# Tuning a nanobody against a DUF3630 family protein

The target was a DUF3630 family protein from Gammaproteobacteria.

Target sequence: MNVIYKDERRENGAVKYHVNGLEDSEFFDTLVAFLVKQYNAEIIMRSDGITSRVWQLKINDEILTLEHQEDIGNCFYSNTPAGDSALMQTIASDLESRLKDVPYE

Starting nanobody, numbered sequentially along the chain: QVQLVETGGGSVQAGDSLTLSCAASERLGSFYAIGWYRQVPGKEREPVAALRIFDSRTNYADSVEGRFTISRDNAKNTMYLRMSSLKPEDTAVYYCAAGRVSLVDEPRYYWGQGTQVTVSS

Predicted structure:
């Protein structure tokens, strides 16, 4: 079972990468710290509401949107016109590997 | 602040069963893993059972595998440890735990205050 899963899209929209579980706002902060440390992300926009958080992070020349919603959890996606990118796939694969390697005994 | 509260400990005889409960102050879905640990005086706290939240995969100490079962009820924010075929060597203080992942540092664990289980011959 994957920790990171994609939305299937039927129209021209971003491919959203969802985190299975880890649904709280504290894990959103963990994702930000991870992207800053591991990918040298720069936070360029923060929008925090009552039930949601939407931040944009710049990694090299690409902008990634990171979202948290109270009833959904955490996801991220590319702001490119294609709605996906090699960077998003790399981040998703990296997160999958790291999260599956966390000891839980 | 995450709070975990154990209940269900007590004194039983060898061969008996006992179920421990641990209520969490927030949704279990926010954690990466939940589990039970135990400690005998003068020894280090040792893992007993763990459950990884996203896929419900379980892990047990060799000494309890086949006798103990970890489970959860998400609607009640509660985890359980069903202990069967109890032995005197299972006597310990049992702690529930919940873990959050950091990705950049070590995982953070939250602990209950513990509940005593005593198994007499």
């Amino acid at each position: 079972m994957n920790v990171i899963y994609k939305d299937e899209r039927r129209e021209n929209g971003a491919v959203k990468y969802h985190v299975n579980g880890l649904e709280d706002s504290e894990f959103f902060d963990t994702l930000v710290a991870f992207l800053v440390k591991q990918y040298n992300a720069e936070i360029i926009m923060r929008s925090d509401g009552i039930t949601s958080r939407v931040w944009q992070l710049k990694i090299n020349d690409e902008i990634l949107t990171l979202e948290h919603q109270e009833d959904i959890g955490n996801c991220f996606y590319s702001n490119t016109p294609a709605g996906d990118s090699a960077l998003m796939q790399t981040i998703a694969s990296d997160l999958e590997s790291r999260l599956k390697d966390v000891p839980y005994e | 602040q995450v709070q975990l509260v154990e209940t269900g400990g007590g004194s039983v005889q060898a061969g008996d069963s006992l179920t421990l409960s641990c209520a969490a102050s927030e949704r279990l879905g926010s954690f990466y893993a939940i589990g039970w640990y135990r400690q005998v005086p003068g020894k280090e706290r040792e893992p007993v059972a763990a459950l990884r939240i996203f896929d419900s995969r379980t892990n047990y100490a060799d000494s309890v595998e086949g006798r103990f079962t970890i489970s959860r009820d998400n609607a009640k924010n509660t985890m359980y440890l069903r202990m069967s075929s109890l032995k005197p060597e299972d006597t310990a203080v049992y702690y529930c735990a919940a873990g959050r992942v950091s990705l950049v540092d070590e995982p953070r664990y939250y602990w209950g205050q513990g509940t005593q289980v005593t198994v007499s011959s």

Every structure and binding effect described here was predicted by computation, and none was measured.

## Round 1: p.Asp55Gly

The predicted verdict on p.Asp55Gly was detrimental. In the starting design, Asp55 of the binder's CDR2 loop rested against target Met1. With glycine there, the nanobody could not be placed on the target with confidence. Losing the side chain may have cost that contact or made the loop too flexible. The starting design remained the incumbent.

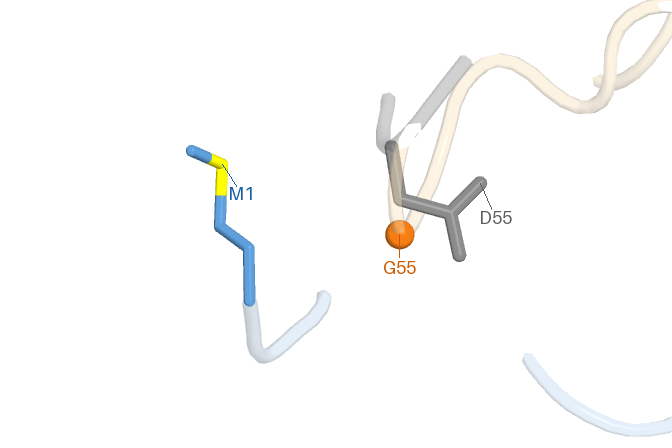
The p.Asp55Gly site beside target Met1, with old side chains gray, new ones orange and target residues blue in all close-ups. Dashes in these pictures mark polar contacts in a single prediction; some don't hold up in repeat predictions, and the text doesn't count them.

## Round 2: p.Asp55Asn, p.Arg57Ile and p.Val104Leu

For p.Asp55Asn, p.Arg57Ile and p.Val104Leu together, the computed effect on binding was strongly unfavorable. Binder Asp55 had touched target Met1, binder Arg57 had grazed target Tyr104, and Val104 in CDR3 had sat against target Ala33, Phe34 and Lys37. The variant removed two charges and enlarged a hydrophobic side chain, but it gave no reliable complex to show which change mattered. It was dropped.

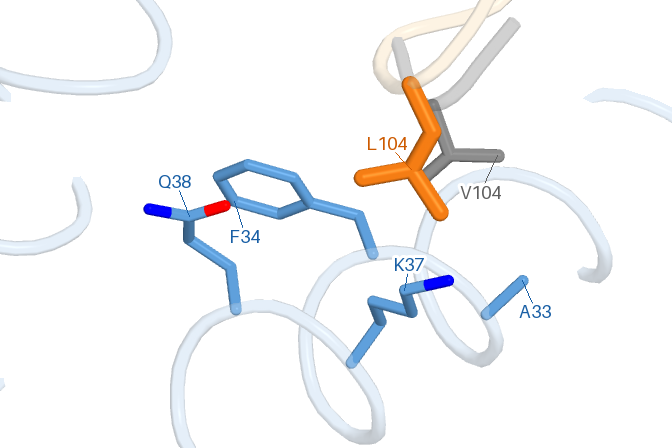
The p.Val104Leu mutation near target Ala33, Phe34, Lys37 and Gln38.

## Round 3: p.Tyr32Ser, p.Asp55Ile and p.Leu103Pro

With p.Tyr32Ser, p.Asp55Ile and p.Leu103Pro, the nanobody was predicted to bind far more loosely. Tyr32 in CDR1 had lain against target Leu22, Leu99 and Val102, hydrogen bonding to the backbone of the last two. Leu103 in CDR3 had nestled among target Phe27, Thr30, Phe34 and Leu99.

No convincing binding mode remained. Serine lacks tyrosine's ring and reach, and proline constrains a loop's backbone, so either could have added to the cost of replacing binder Asp55 beside target Met1. The incumbent stayed.

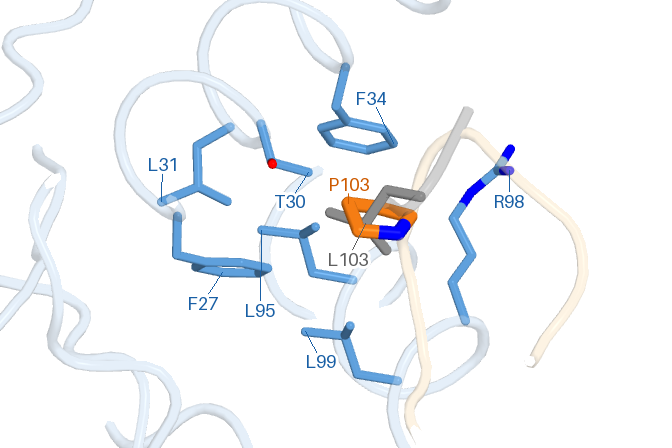
The p.Leu103Pro mutation among target residues including Phe27, Thr30, Phe34 and Leu99.

## Round 4: p.Gly99Leu

The p.Gly99Leu mutation appeared to improve predicted binding greatly. Gly99 in the binder's CDR3 had made no consistent contact, whereas the new leucine lay against target Tyr104. Giving that aromatic ring a hydrophobic partner was the likely source of the gain.

Other contacts shifted too. Binder Phe54 reached target Asn2, and binder Leu103 reached target Arg98. Binder Tyr32 lost its hydrogen bond to target Val102, while binder Val101 drew away from target Phe27 and Leu99. This variant became the incumbent.

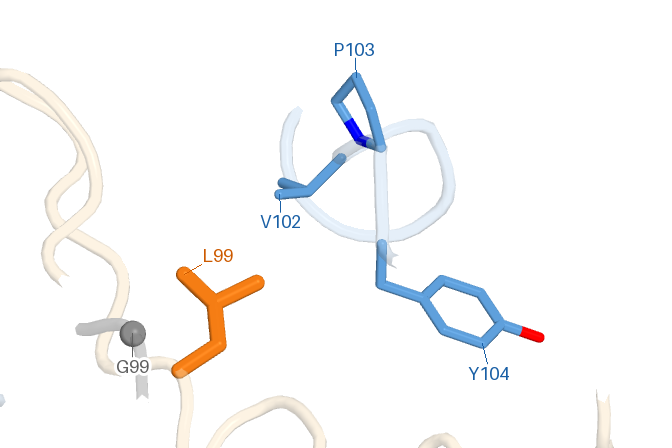
The p.Gly99Leu mutation beside target Val102, Pro103 and Tyr104.

## Round 5: p.Asp55Trp

Engineered into the new incumbent, p.Asp55Trp sharply loosened modelled binding. The binder's aspartate had leaned on target Met1, and the tryptophan variant found no dependable placement. A large ring may have been hard to accommodate there. Since glycine had also fared worse, however, bulk alone could not explain this position, and aspartate may have helped shape CDR2. The mutation was discarded.

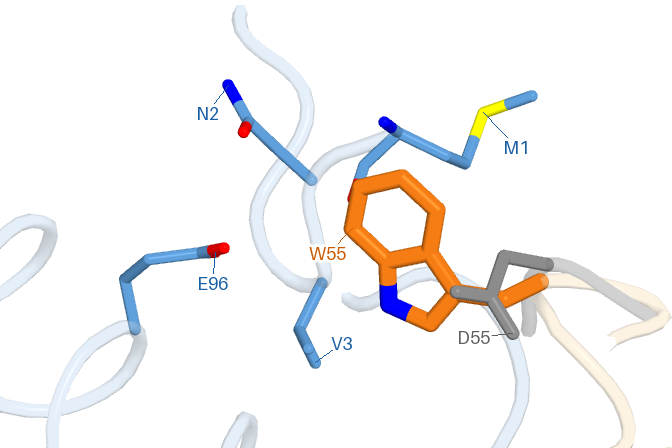
The p.Asp55Trp variant laid onto the incumbent's pose, with target Met1, Asn2, Val3 and Glu96.

## Round 6: p.Gly29Asn, p.Asn59Val and p.Arg100Pro

Per the model, p.Gly29Asn, p.Asn59Val and p.Arg100Pro probably lowered affinity a great deal. Binder Gly29 had formed backbone hydrogen bonds with target Leu22 and Glu23, and binder Asn59 had contacted target Tyr104. Arg100 in CDR3 had made salt bridges to target Asp24 and Glu26.

The variant's pose was too uncertain to interpret. Proline cannot pair with those acids, which made it a plausible culprit, though it was not tested alone. None of the three was kept.

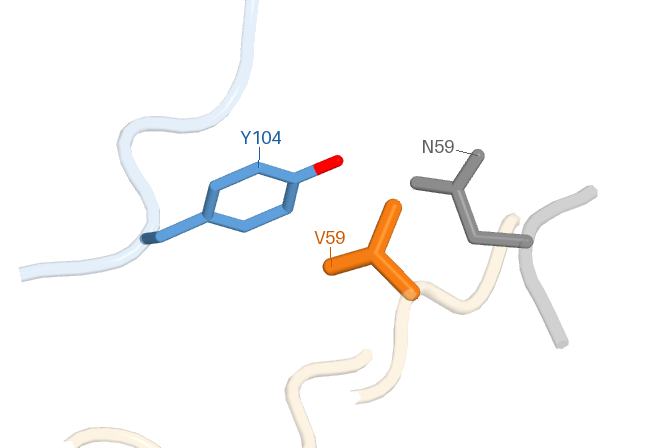
The p.Asn59Val mutation next to target Tyr104.

## Round 7: p.Phe54Asn

On p.Phe54Asn, the computed verdict was severely detrimental. Phe54 in CDR2 had covered target Asn2, Val3 and Asn20. Asparagine kept the backbone hydrogen bond and packing with Asn20 but gave up the other two partners.

Elsewhere, binder Val101 replaced binder Leu103 against target Phe27, and binder Val104 reached target Lys37. The result suggested that position 54 needed a broad ring that a small polar group could not replace. The incumbent kept its phenylalanine.

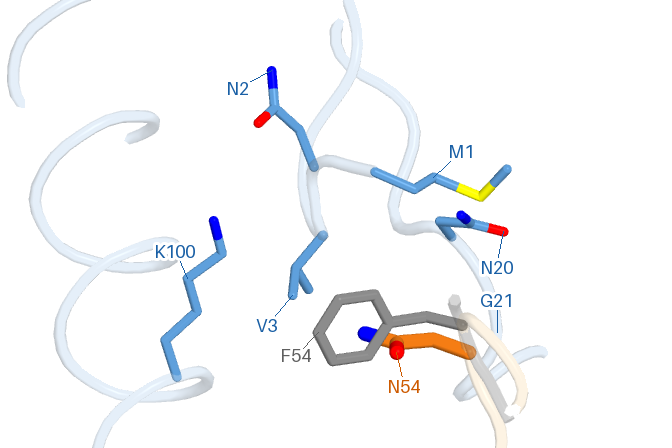
The p.Phe54Asn mutation with target residues including Asn2, Val3, Asn20 and Lys100.

## Round 8: p.Ala33Glu

The predicted effect of p.Ala33Glu on binding was highly unfavorable. Ala33 in the binder's CDR1 had fitted against target Tyr104, and glutamate left no trustworthy complex. A spot where a methyl group met an aromatic ring probably offered little room or solvation for a longer, charged side chain. Alanine was retained.

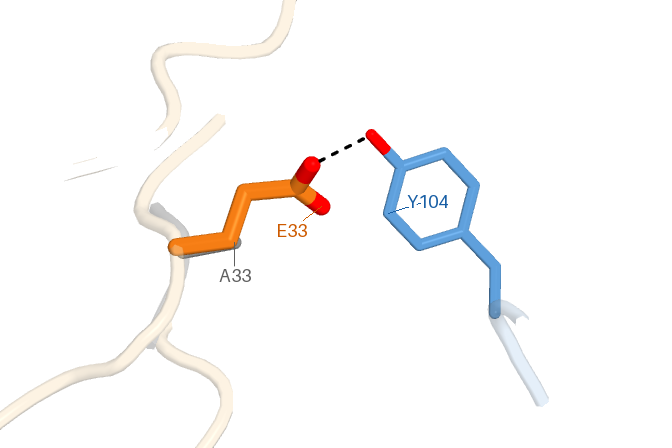
The p.Ala33Glu mutation beside target Tyr104.

## Round 9: p.Ser30Asp, p.Leu103Tyr and p.Tyr109Trp

Carrying p.Ser30Asp, p.Leu103Tyr and p.Tyr109Trp, the binder was predicted to hold the target much more loosely. Binder Asp30 still touched target Asp24, as serine had, but brought negative charge near both it and target Glu23. Binder Leu103 had engaged target Phe27, Thr30, Phe34, Leu95, Arg98 and Leu99, whereas tyrosine only brushed Thr30.

Binder Trp109 made fuller contact with target Tyr104 than its predecessor, while binder Asn59 lost hold of that ring. The vacated patch around binder position 103 looked the likeliest cause, although no mutation was isolated. The incumbent stood.

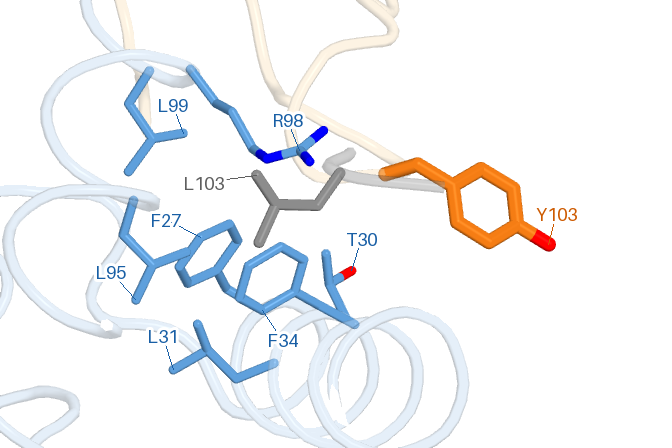
The p.Leu103Tyr mutation with target residues including Phe27, Thr30, Phe34 and Leu95.

## Round 10: p.Ser30Glu

The p.Ser30Glu mutation appeared to have essentially no effect on predicted binding. Like serine, glutamate in this CDR1 position contacted target Asp24, but it put like charges together, and binder Arg100 lost its salt bridge to that aspartate.

Other changes may have compensated. Binder Glu26 no longer sat near the same acid, binder Tyr32 gained a hydrogen bond to the backbone of target Lys100, and binder Leu103 reached target Leu31. The mutation was not adopted.

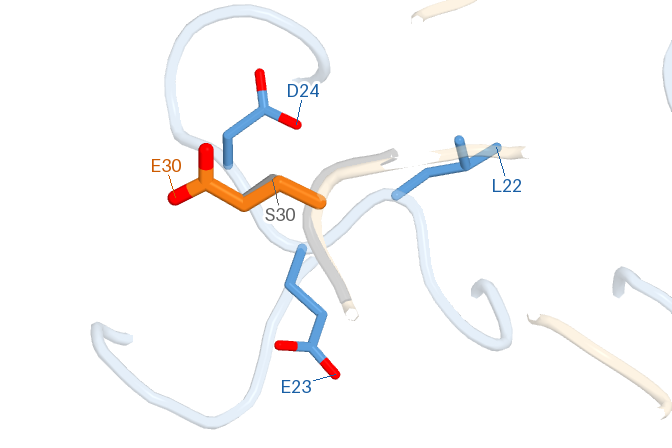
The p.Ser30Glu mutation near target Leu22, Glu23 and Asp24.

## Round 11: p.Phe31Tyr, p.Leu51Asn and p.Ser102Gln

Built into the incumbent, p.Phe31Tyr, p.Leu51Asn and p.Ser102Gln loosened computed binding. Binder Phe31 had only skimmed target Leu22, while tyrosine met target Asp24, Glu26 and Phe27 in a shifted pose. Binder positions 51 and 102 stayed at the fringes of target Tyr104 and Thr30, respectively.

Binder Ser30 gained hydrogen bonds to target Gly21 and Asp24, but binder Arg27 lost its salt bridges to target Glu23 and Asp71. These mixed changes did not clearly explain the decline, and the variant was set aside.

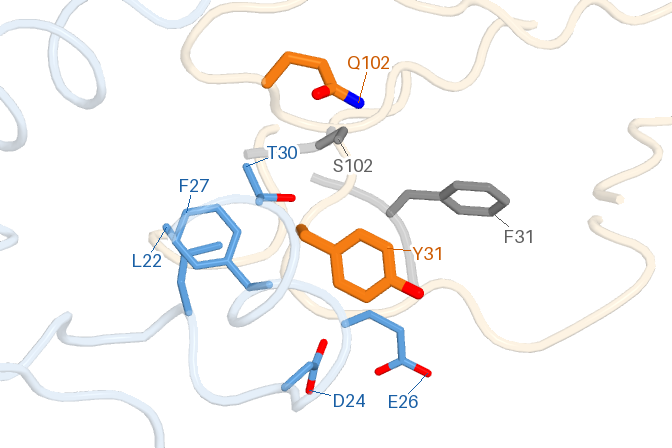
The p.Phe31Tyr and p.Ser102Gln mutations, with the old binder laid onto the new pose, near target Leu22, Asp24, Glu26, Phe27 and Thr30.

## Round 12: p.Gly29Pro

According to the model, p.Gly29Pro probably left affinity about the same. Proline preserved the CDR1 backbone hydrogen bonds to target Leu22 and Glu23 and added packing against Glu23. Binder Val104 also reached target Lys37, while binder Glu26 came near the like-charged target Glu26. The backbone pairing evidently did not require glycine's flexibility, but with no clear gain, the incumbent kept Gly29.

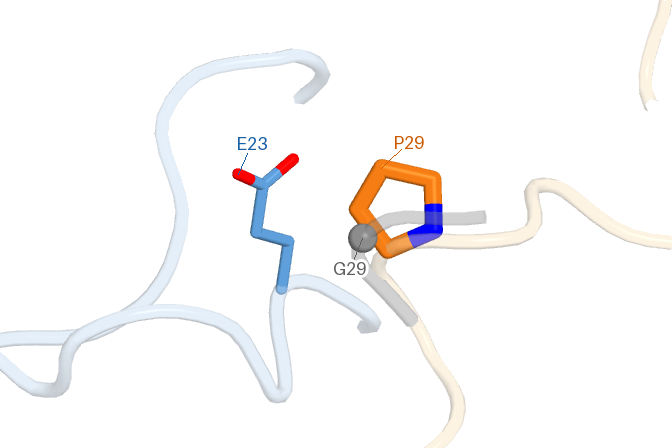
The p.Gly29Pro mutation beside target Glu23.

## Round 13: p.Arg27Pro, p.Arg52Asn and p.Ser102Gly

The modelled verdict on p.Arg27Pro, p.Arg52Asn and p.Ser102Gly was heavily detrimental. Arg27 in CDR1 had paired with target Glu23 and Asp71. Arg52 in CDR2 had hydrogen bonded to the backbone of target Lys100 and lain against target Tyr104, while binder Ser102 had hardly met target Thr30.

No credible pose emerged. Removing two long, positive side chains facing an acidic target was a reasonable explanation, though their shares could not be separated. The incumbent was unchanged.

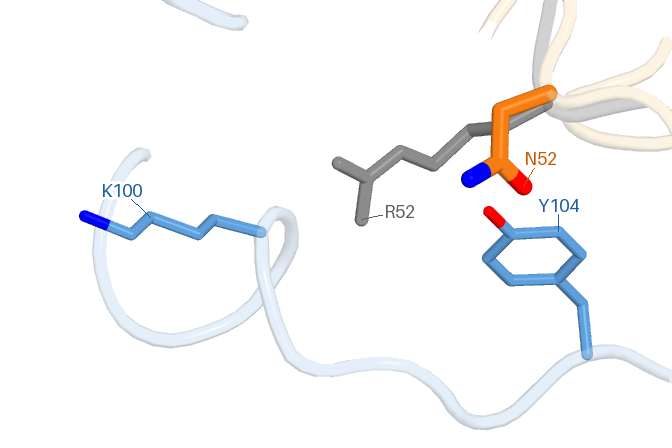
The p.Arg52Asn mutation, with the variant laid onto the incumbent's pose, near target Lys100 and Tyr104.

## Round 14: p.Ser102Leu

For p.Ser102Leu, the predicted effect on binding was roughly null. Serine and leucine alike made only glancing contact from CDR3 to target Thr30, so the added hydrophobic surface probably found little to cover. Nearby, binder Val101 traded target Leu22 for target Leu99, and binder Val104 picked up target Lys37. Serine stayed.

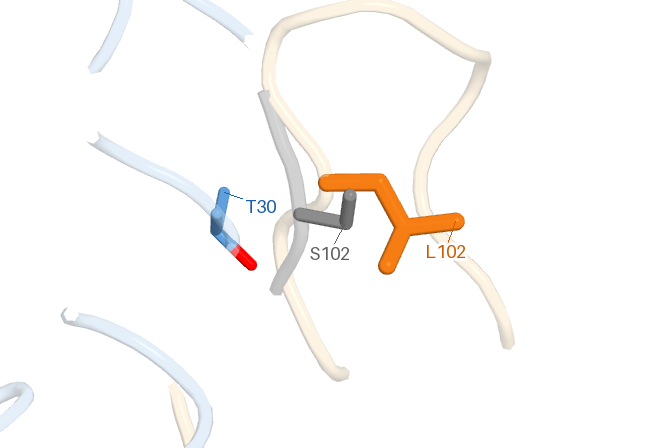
The p.Ser102Leu mutation next to target Thr30.

## Round 15: p.Gly29Phe, p.Tyr32Arg and p.Leu99Phe

With p.Gly29Phe, p.Tyr32Arg and p.Leu99Phe, the nanobody was expected to bind far more loosely than the incumbent. Binder Gly29 had paired with the backbone of target Leu22 and Glu23. Binder Tyr32 had contacted target Leu22, Leu99, Val102 and Tyr104, sharing the last with binder Leu99.

The variant could not be positioned reliably. Arginine may have put charge into a largely hydrophobic site, and either phenylalanine may have crowded its neighbors. All three were discarded.

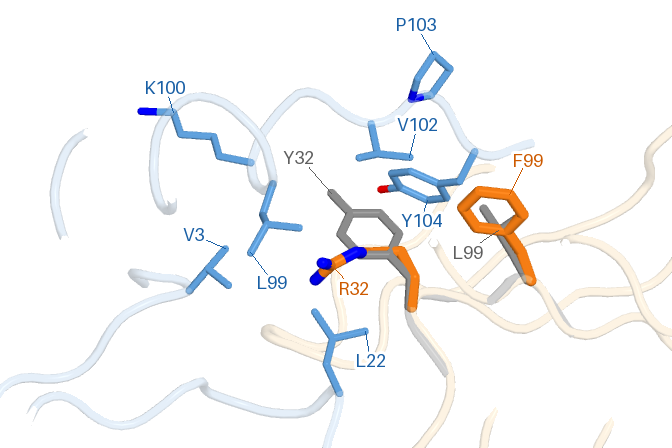
The p.Tyr32Arg and p.Leu99Phe mutations, with the variant laid onto the incumbent's pose, among target residues including Leu22, Leu99, Val102 and Tyr104.

## Round 16: p.Gly29Pro, p.Phe31Leu and p.Phe54Tyr

Together, p.Gly29Pro, p.Phe31Leu and p.Phe54Tyr appeared to make little difference to computed binding. This time binder Pro29 rested on target Glu26 without the earlier backbone pairing, and binder position 31 remained peripheral. Binder Tyr54 kept target Val3 and Asn20 as partners, exchanged Asn2 for Lys100, and hydrogen bonded to the Lys100 backbone instead of to Asn20.

Binder Ser30 gained hydrogen bonds to target Asp24, while binder Arg27 lost its salt bridges. Gains and losses may have cancelled, and the incumbent remained.

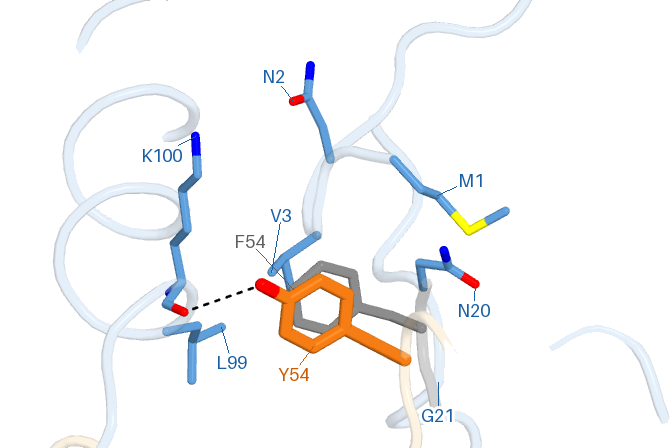
The p.Phe54Tyr mutation with target residues including Asn2, Val3, Asn20 and Lys100.

## Round 17: p.Arg57Gly, p.Leu99Ile and p.Val101Ile

Introduced into the incumbent, p.Arg57Gly, p.Leu99Ile and p.Val101Ile weakened predicted binding. Binder position 57 stayed marginal to target Tyr104, and binder Ile99 still lay against that ring. Binder Ile101 kept target Val102 but swapped Leu22 for Phe27.

Binder Gly29 lost its hydrogen bond to target Leu22, and binder Leu103 and Val104 lost target Arg98 and Ala33, respectively. Small shape changes in CDR3 may have disturbed the wider fit, although the glycine in CDR2 could also have contributed. The set was not kept.

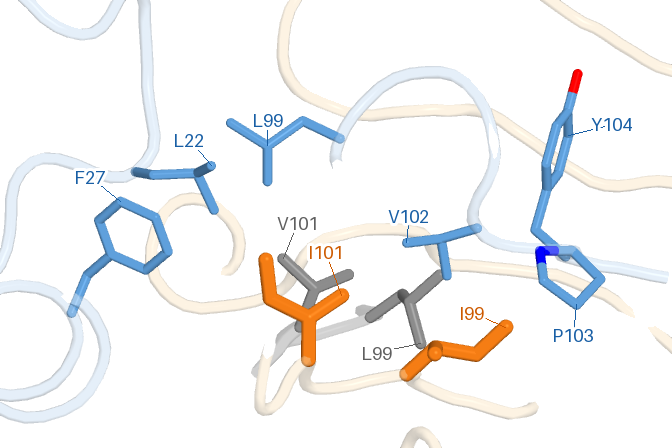
The p.Val101Ile and p.Leu99Ile mutations with target residues including Leu22, Phe27, Val102 and Tyr104.

## Round 18: p.Ser30Trp, p.Phe54Tyr and p.Leu103Val

Per the model, p.Ser30Trp, p.Phe54Tyr and p.Leu103Val probably boosted affinity by a wide margin. Binder Trp30 contacted target Asp24, as serine had. Binder Tyr54 retained packing with target Asn2, Val3 and Asn20, lost the hydrogen bond to Asn20, and added both packing with target Lys100 and a hydrogen bond to its backbone. The smaller binder Val103 held target Phe27, Thr30, Phe34 and Leu95 while releasing Arg98 and Leu99.

Binder Tyr32 also gained hydrogen bonds to the backbones of target Lys100 and Val102, binder Ser102 settled against target Thr30, and binder Glu26 no longer sat near target Asp24. The loops may have seated better as a whole, but no single mutation could be credited. All three entered the incumbent.

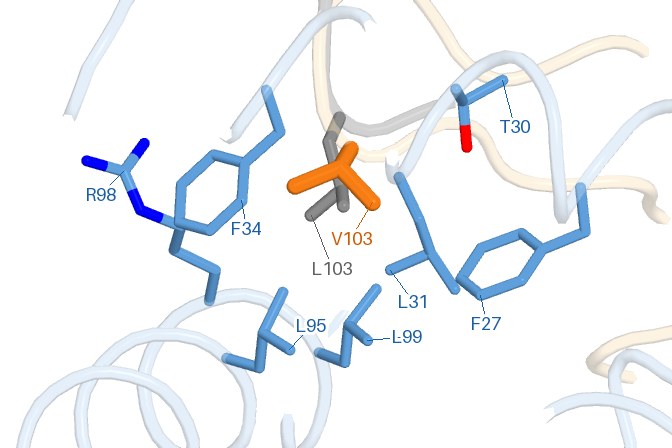
The p.Leu103Val mutation among target residues including Phe27, Thr30, Phe34 and Leu95.

## Round 19: p.Asp55His, p.Val103Asp and p.Tyr109Ser

For p.Asp55His, p.Val103Asp and p.Tyr109Ser, the predicted verdict was strongly detrimental. In this incumbent, binder Asp55 had only grazed target Met1, and binder Tyr109 had skimmed target Pro103, Tyr104 and Glu105. Binder Val103 had sat against target Phe27, Thr30, Phe34 and Leu95.

The variant yielded no dependable complex. Burying aspartate against that mostly hydrophobic patch would probably be costly, though replacing binder Asp55 had hurt before. The incumbent held.

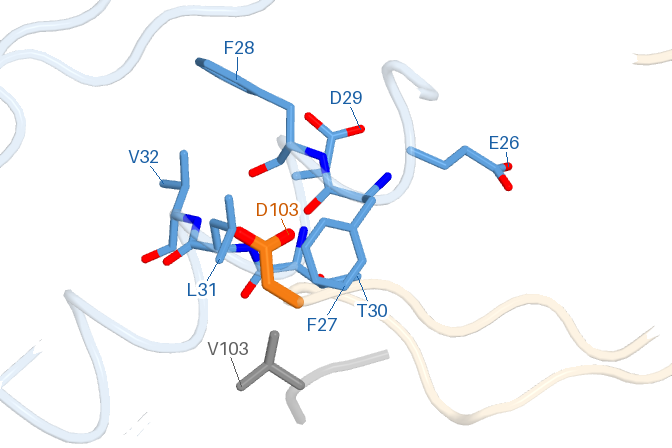
The p.Val103Asp mutation, with the variant laid onto the incumbent's pose, near target residues including Phe27, Thr30 and Leu31.

## What this target wants from a binder

The best design came from round 18 and carried p.Ser30Trp, p.Phe54Tyr, p.Gly99Leu and p.Leu103Val. It was predicted to bind far better than the starting nanobody, with a confidently modelled interface.

Final sequence: QVQLVETGGGSVQAGDSLTLSCAASERLGWFYAIGWYRQVPGKEREPVAALRIYDSRTNYADSVEGRFTISRDNAKNTMYLRMSSLKPEDTAVYYCAALRVSVVDEPRYYWGQGTQVTVSS

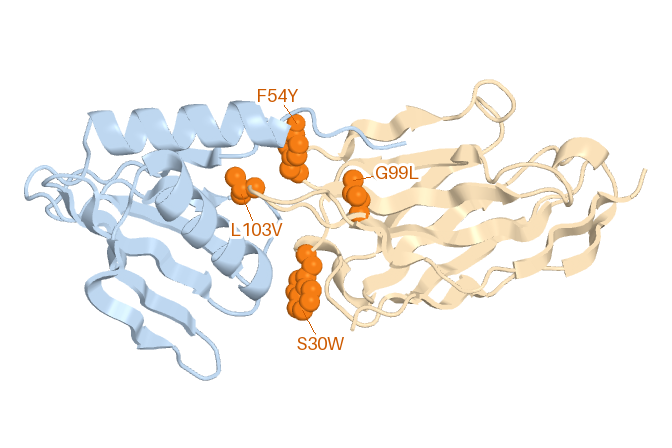
The whole final complex, with the target pale blue, the binder pale orange and side chains that differ from the start as orange spheres.

The predictions favored surrounding target Tyr104 with binder Tyr32, Ala33, Ala50, Arg52, Asn59 and Leu99. Leucine at binder position 99 was the only improvement traced to a single mutation. They also favored a compact aliphatic residue at binder position 103, facing the helical patch of target Phe27, Thr30, Phe34 and Leu95, with binder Val101 and Val104 extending the hydrophobic contact.

Aromatic rings were preferred at binder positions 32 and 54, where tyrosine could both pack and hydrogen bond to the target's backbone. The best design also met the target's acids with arginines, pairing binder Arg27 with target Glu23 and Asp71, and binder Arg100 with target Asp24 and Glu26. The binder had more latitude at position 29, which accepted proline, at 30, which accepted glutamate and ended as tryptophan, and at 102, which accepted leucine.

The predictions argued most directly against glutamate at binder position 33, asparagine at 54, and glycine or tryptophan at 55. Indeed, every variant that replaced binder Asp55 fared worse, a sensitivity its sparse contacts did not explain. With less certainty, because the mutations came in groups, they also disfavored proline, tyrosine or aspartate at binder position 103, and the loss of binder Tyr32 or the interface arginines.